The target is the acyl carrier protein from Bacteroides, possibly one domain of it, a small helical protein that ferries growing acyl chains during fatty-acid synthesis. The binder is a nanobody, which touches its target through three loops, CDR1, CDR2 and CDR3. Structures and outcomes alike are computed from predicted complexes, not measured, so whether any design really binds is unknown.

Target sequence: MTDIKEFVTEYIQREYTVPEDVDIMTLNYIEAGYIDSMAFIQFISTIEDEYDIEFEVEDIENPKLRIVGKLIDFIQAKIDEQH

Starting nanobody sequence: QVQLQESGGGLVQAGGSLRLSCAASGGEERILLLAWFRQAPGKAREFAAGILRFFDITDYEDSVKGRFTISRDNAKNTMYLQMNSLKPEDTAVYYCAALVLKPGANERDASDYQYWGKGTQVTVSS

Here is the predicted structure of the unmutated complex.
């Protein structure tokens, strides 16, 4: 498994322009305004494939999932729960 | 099982407006995306508009962009399509569809959607 922080932050930086004065770990990648519905679906699907996990509806609804650092914590928790 | 039911179709003159509704019922699946597709006579079913279930992030087919607005009300489990400045070429059966997240899903590919309504006819007269 790829390091979760490395995987997520590199994906976000590759797909979106992140200003240099923004701490990526605190970024709300949803409210940043640049992700479209296709990109979001691909992002979540890619994470599930990489780590062999499945997000529940309750996870996707959680506002914390919208913040990069919190998303990383969610992924680790899902791995711990489902593996 | 998720069930989808469209309403709001009908006959309208060119330049007019219609608002379609799609009521969702049934179990809670990993539905991430709700969409409208349309099928004109003799043509393939085509993506028109999509919206994420939990975010106001949308996508539109180019021919409807600026004229159609997709929205949702999660409290009512209902999705809407506001259609303005209607043209005769908008005449089609409009389908509500729901996409359960899966690897490689493509929002604009009808074959990636798991749940479909029965469709509602929209006819735009010149």
């Amino acid at each position: 498994m790829t390091d979760i922080k490395e995987f997520v932050t590199e994906y976000i930086q590759r797909e979106y322009t992140v200003p240099e004065d923004v701490d990526i770990m605190t970024l709300n990648y949803i409210e940043a305004g640049y992700i479209d519905s296709m990109a979001f679906i691909q992002f979540i699907s890619t994470i599930e494939d990489e780590y062999d996990i499945e997000f529940e509806v309750e996870d996707i609804e959680n506002p914390k999932l919208r913040i990069v650092g919190k998303l990383i914590d969610f992924i680790q928790a899902k791995i711990d729960e489902q593996h | 099982q998720v069930q989808l039911q469209e309403s709001g179709g009908g006959l309208v003159q060119a330049g007019g407006s219609l608002r379609l509704s799609c009521a969702a019922s049934g179990g809670e699946e990993r539905i991430l995306l709700l969409a409208w597709f349309r099928q004109a006579p003799g043509k393939a079913r085509e993506f028109a508009a999509g919206i994420l279930r939990f975010f106001d992030i949308t996508d539109y087919e180019d021919s409807v962009k600026g004229r159609f607005t997709i929205s949702r009300d999660n409290a009512k489990n209902t999705m809407y399509l506001q259609m303005n400045s209607l043209k005769p070429e908008d005449t089609a059966v409009y389908y509500c569809a729901a996409l359960v997240l899966k690897p490689g899903a493509n929002e604009r590919d009808a074959s990636d959607y798991q749940y479909w309504g029965k469709g509602t006819q929209v006819t735009v007269s010149s």

Residues are numbered sequentially along each chain. The target site has a greasy centre, with Ile30, Ile35, Phe40, Ile41, Val57 and Ile60, and an acidic surround, with Asp36, Glu48, Asp49, Glu54, Glu56 and Glu61. Ser37 and Met38 lie at the start of a helix. In the starting design, binder residues Leu32, Leu33, Leu52, Phe54, Phe55 and Ile57 cover the greasy part. Binder Arg30 pairs with target acids, and binder Glu107 hydrogen-bonds at Ser37 and Met38.

### Gly104→His

Glycine 104, in CDR3, has no side chain to offer. What does histidine do there?

The replacement is far superior by the score, so it is carried forward and this design becomes the parent. The glycine merely sits near target Gln42 and Ser45. His104 hydrogen-bonds to Asp49, and its backbone hydrogen-bonds to Ser45. A likely reason is that a polar ring suits an acidic neighbour where glycine has nothing to reach with.

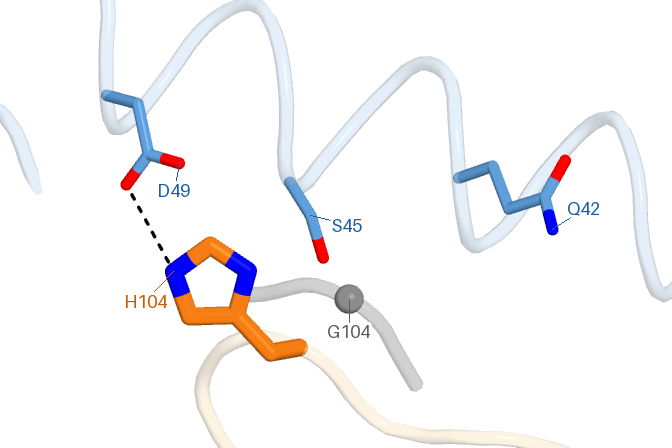
Gly104→His beside target residues Gln42, Ser45 and Asp49, with the old side chain in gray, the new one in orange and the target in blue. Dashes in these pictures mark polar contacts in a single prediction; only those that persist from model to model count as bonds in the text.

### Glu107→Gln

Glutamine is almost the same size as glutamate but carries no charge. Can it stand in at position 107 of CDR3?

Predicted affinity is far lower, and the parent keeps its glutamate. Glu107 hydrogen-bonds to Ser37 and to the backbone of Met38; Gln107 holds only the Ser37 bond. Since size hardly changes, the lost charge and the lost bond are the likeliest causes. Binder Arg30 also loses its salt bridge with target Glu56.

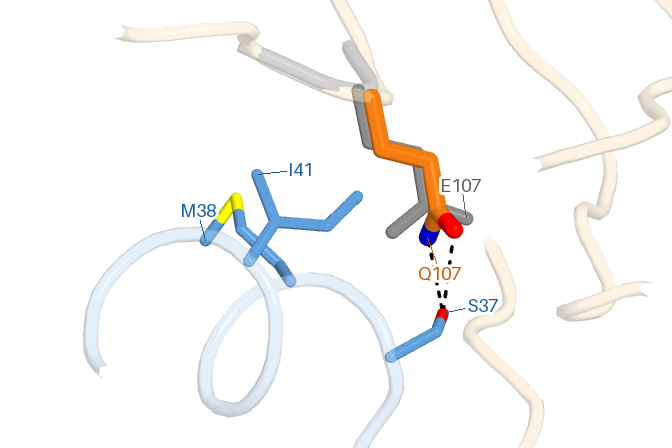
Glu107→Gln near target residues Ser37, Met38 and Ile41.

### Leu52→Trp

Leu52 lies in CDR2, over a greasy part of the target. Would a larger, aromatic tryptophan cover it better?

This design is predicted to bind far worse, so Leu52 stays. The leucine packs against Ser37, Phe40 and Ile41, whereas the tryptophan cannot be placed with confidence. Perhaps the space that fits leucine is too small for so bulky a ring system.

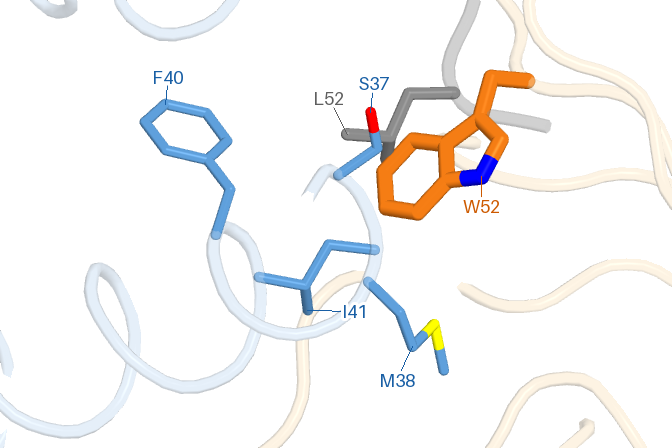
Leu52→Trp near target residues Ser37, Met38, Phe40 and Ile41.

### Arg30→Lys

Both residues are long and positively charged. Does it matter which one occupies position 30 in CDR1?

By the score the two are about equal, and the parent keeps arginine. Arg30 forms a salt bridge with target Glu56; Lys30 gives that up and only skims Val57. The shared positive charge, on a surface rich in acids, may be why so little changes.

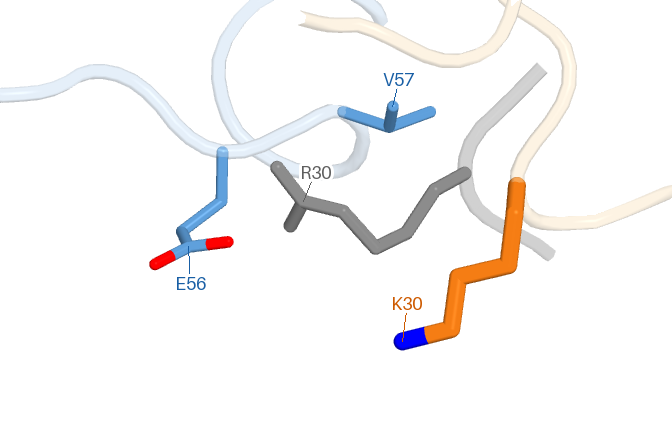
Arg30→Lys near target residues Glu56 and Val57.

### Leu32→Val

Valine is greasy like leucine, but shorter. Is it enough at position 32 in CDR1?

The replacement is inferior by the score and is not kept. Val32 still packs on target Ile41, so the loss isn't visible in that contact, though a smaller side chain plausibly fills the space less well. Around it, Arg30 swaps its Glu56 salt bridge for ones with Glu48 and Glu54, binder Ile57 leaves Ile35, and the backbone pairing between Thr58 and target Ser37 disappears.

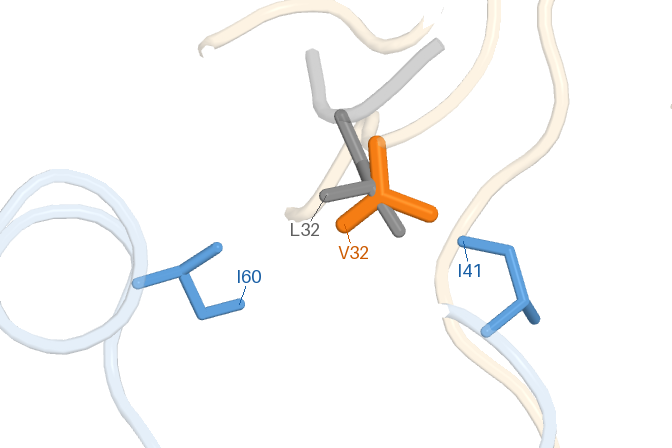
Leu32→Val near target residues Ile41 and Ile60.

### Asp59→Leu

Asp59, in CDR2, sits close to target Asp36, and like charges repel. Does an uncharged leucine relieve the problem?

Predicted affinity falls steeply, and the aspartate remains. In the parent, the backbone of Asp59 hydrogen-bonds to Ser37 despite the nearby like charge. Leu59 has no confidently predicted position. Its greater bulk may be what the site refuses, but the contacts cannot settle that.

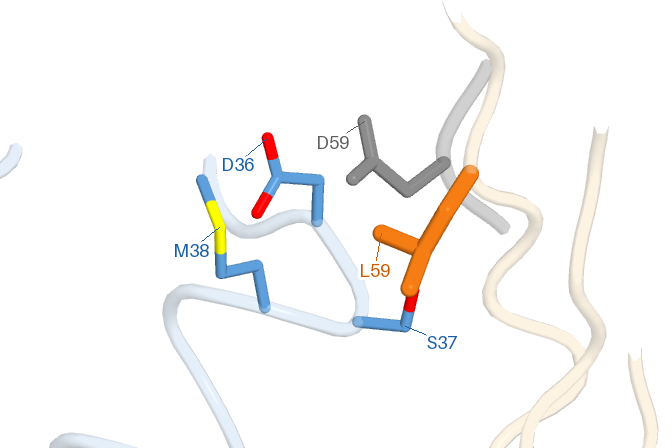
Asp59→Leu, laid onto the earlier design's pose, near target residues Asp36, Ser37 and Met38.

### Phe54→Leu

Phe54 is a large aromatic residue in CDR2. Can the smaller leucine do its work?

It is predicted to bind worse, so phenylalanine stays. Phe54 packs against both Val57 and Glu61 of the target, while Leu54 keeps only Glu61. The smaller side chain probably covers less of the greasy surface. A new salt bridge from binder Arg53 to Glu61 does not make up the difference, and Arg30 loses its own with Glu56.

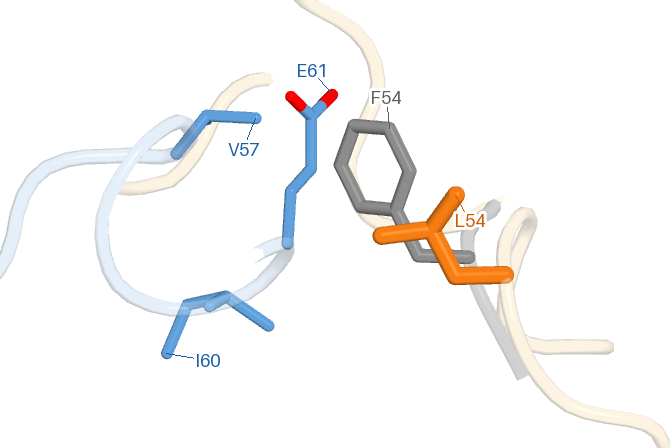
Phe54→Leu near target residues Val57, Ile60 and Glu61.

### Leu33→Trp/Phe55→Met

Here two replacements arrive together: tryptophan for Leu33 in CDR1, and methionine for Phe55 in CDR2. How does the pair fare?

By the score this design is far inferior, and neither replacement is carried forward. Locally the contacts look sound: Trp33 keeps Ile41 and adds Ser37, and Met55 still packs on Ile30, Phe40 and Arg66. Yet the whole binding pose shifts, and binder Ile57 loses Ile35 and Asp36. Tryptophan's bulk might force that shift, but nothing here separates the two changes.

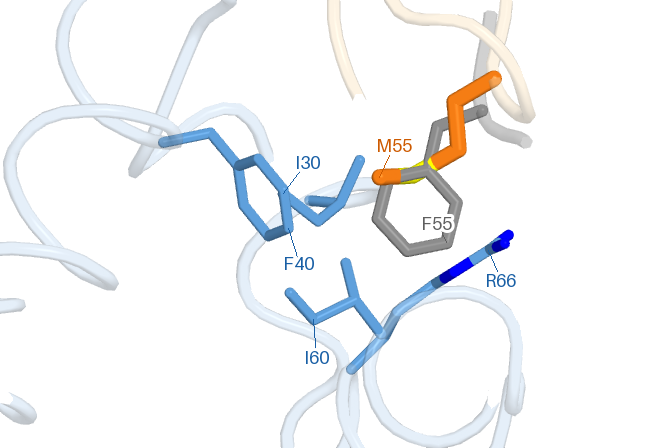
Phe55→Met, from the paired design, near target residues Ile30, Phe40, Ile60 and Arg66.

### Asp59→Glu

Glutamate keeps the negative charge of Asp59 and is only slightly longer. Is that close enough?

The design is predicted to bind far worse, and Asp59 stays again. Glu59, like Leu59 before it, has no confident placement. Keeping the charge is evidently not sufficient, and the extra length fits the idea that this position tolerates little added size.

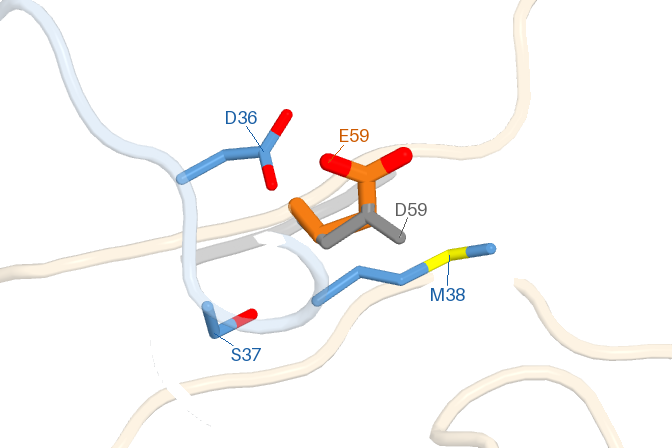
Asp59→Glu near target residues Asp36, Ser37 and Met38.

### Ala105→Tyr

Tyrosine is a common contact residue in antibody loops. What happens when it replaces the small Ala105 in CDR3?

Predicted affinity is much lower, and the parent keeps alanine. Ala105 makes only slight contact with target Ile41 and Ser45, which might suggest spare room. Tyr105, however, cannot be placed confidently; its large ring may simply not fit.

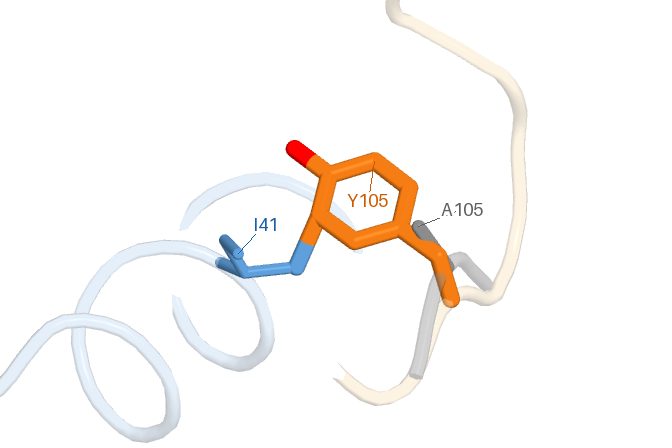
Ala105→Tyr near target residue Ile41.

### Glu107→Trp

Position 107 comes up again, this time with a large aromatic side chain in place of glutamate. Can packing replace hydrogen bonding?

The answer by the score is far inferior, so Glu107 remains. Its bonds to Ser37 and to the backbone of Met38 have no confident substitute, since Trp107 is not reliably positioned. Tryptophan lacks the charge that glutamine also lacked, and is far bulkier besides.

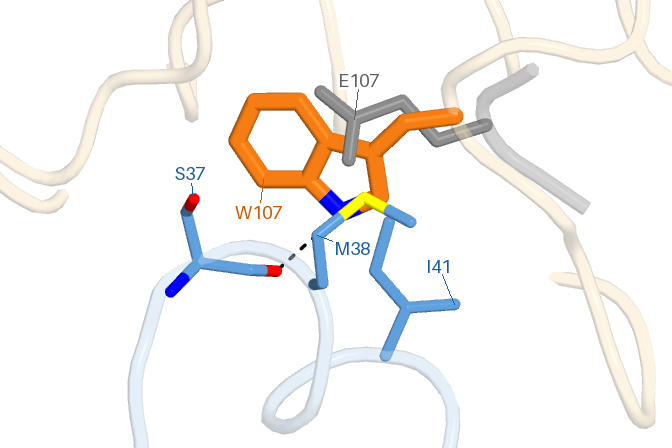
Glu107→Trp near target residues Ser37, Met38 and Ile41.

### Thr58→Leu

Thr58 is a modest, polar residue in CDR2. Does a greasier leucine add useful contact?

This replacement is far inferior by the score and is dropped. Thr58 pairs backbone to backbone with target Ser37; Leu58 loses that pairing and lies only lightly against Asp36 and Ser37. The neighbouring Asp59 backbone bond to Ser37 goes too. A greasy side chain probably gains little beside such polar residues.

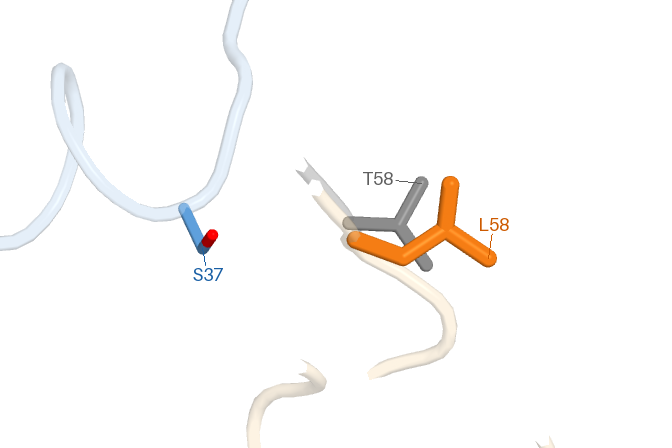
Thr58→Leu near target residue Ser37.

### Asp59→Ile

Isoleucine is uncharged and branches close to the backbone. Does that shape suit position 59?

It is predicted to bind far worse, and the parent is unchanged. Ile59 has no confident position either. Leucine, glutamate and isoleucine differ in charge and shape, but all are larger than aspartate, so size remains the simplest explanation.

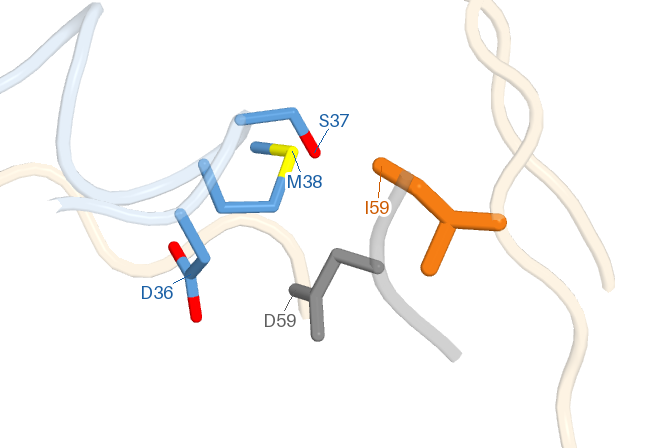
Asp59→Ile near target residues Asp36, Ser37 and Met38.

### Leu101→Val

Leu101, in CDR3, reaches the target's greasy edge. Can valine, one carbon shorter, do the same?

Predicted affinity is lower, so leucine is retained. Leu101 packs on target Glu56 and Val57, and Val101 reaches only Val57. The shorter side chain plausibly accounts for the lost contact. Binder Leu32 also moves from Ile41 to Ile60.

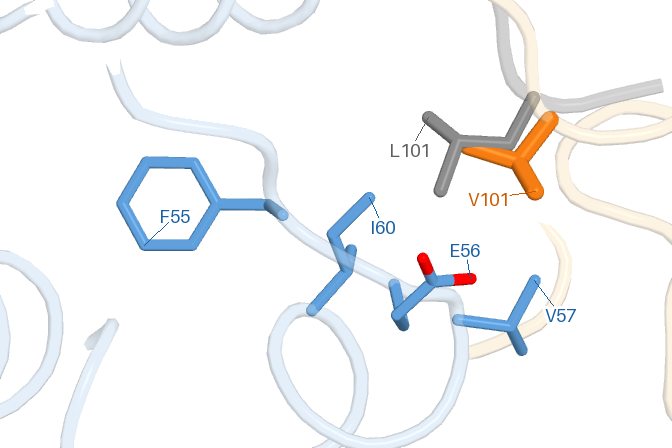
Leu101→Val near target residues Phe55, Glu56, Val57 and Ile60.

### Ile57→Leu

These two residues contain the same atoms, arranged differently. Does the arrangement matter at position 57 in CDR2?

It does: the design is far superior by the score, and Leu57 joins His104 in the new parent. Ile57 packs on Ile30, Ile35, Asp36 and Ser37. Leu57 keeps all four and adds Phe40, a greasy contact that probably helps. The cost is small, as binder Arg108 leaves Met38.

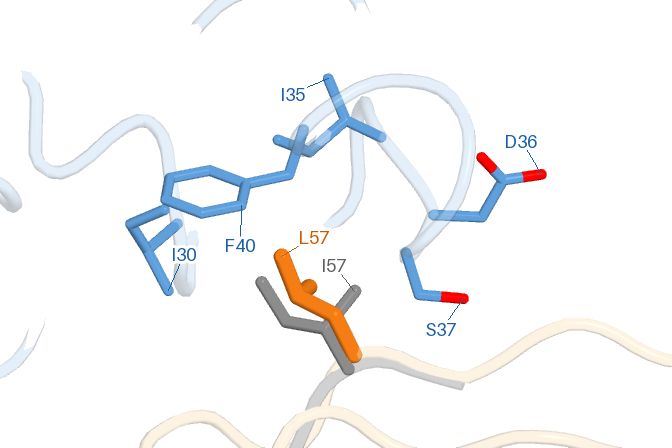
Ile57→Leu near target residues Ile30, Ile35, Asp36, Ser37 and Phe40.

### Phe55→Asn/Leu101→Ile

Two replacements come together once more: polar asparagine for Phe55 in CDR2, and isoleucine for Leu101 in CDR3. Where does the pair leave the design?

It is predicted to bind better, by a plain margin, and both replacements are carried forward. The contacts do not explain why. Asn55 keeps Ile30 but gives up Phe40, Ile60 and Arg66, while Ile101 holds the same Glu56 and Val57 as before. Binder Leu32 gains Ile60. Which replacement helps, or whether both do, remains open.

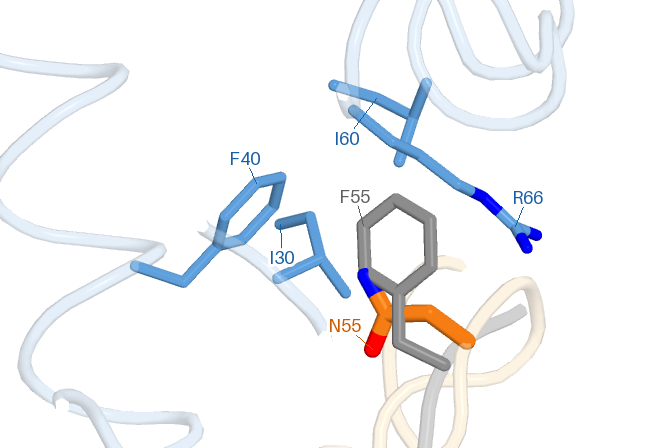
Phe55→Asn, from the paired design, near target residues Ile30, Phe40, Ile60 and Arg66.

### What this target wants from a binder

The last parent is the best design overall. It carries Gly104→His, Ile57→Leu and Phe55→Asn/Leu101→Ile, and is far superior to the starting design by the score.

Final nanobody sequence: QVQLQESGGGLVQAGGSLRLSCAASGGEERILLLAWFRQAPGKAREFAAGILRFNDLTDYEDSVKGRFTISRDNAKNTMYLQMNSLKPEDTAVYYCAALVIKPHANERDASDYQYWGKGTQVTVSS

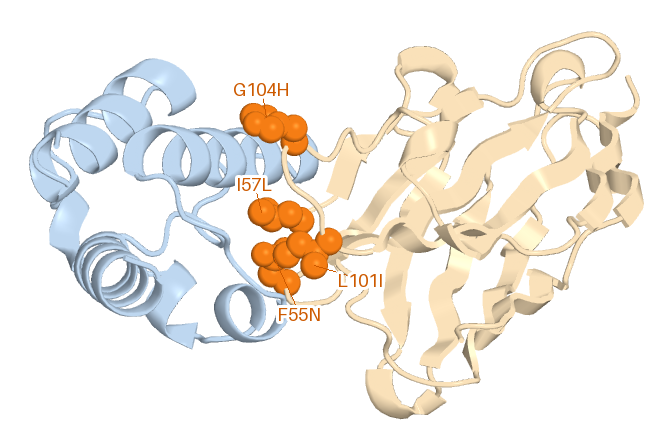
The whole final complex, with the target in pale blue, the binder in pale orange, and the side chains that differ from the start as orange spheres.

The predictions favor greasy side chains of the right size over the centre of the site. Leucine suits positions 32, 52 and 57, and phenylalanine suits 54; shortening 32 or 54 costs predicted affinity, as does enlarging 52. At 101, valine is inferior to leucine, while isoleucine is accepted only alongside Asn55, so its own merit is unclear.

Around Ser37 and Met38, the predictions favor precise polar contact. Glutamate at 107 looks hard to replace, with both glutamine and tryptophan far inferior. Position 58 favors threonine over leucine, and 59 favors aspartate over three larger residues, even with target Asp36 close by.

Toward the acidic surround, histidine at 104 meets Asp49, and a positive charge at 30 serves equally well as arginine or lysine.

What the predictions advise against is bulk in tight places: tryptophan at 52 or 107, and tyrosine at 105. Tryptophan at 33 is also suspect, though it was tried only together with methionine at 55. Position 55 itself is unsettled, because both of its replacements came with a partner.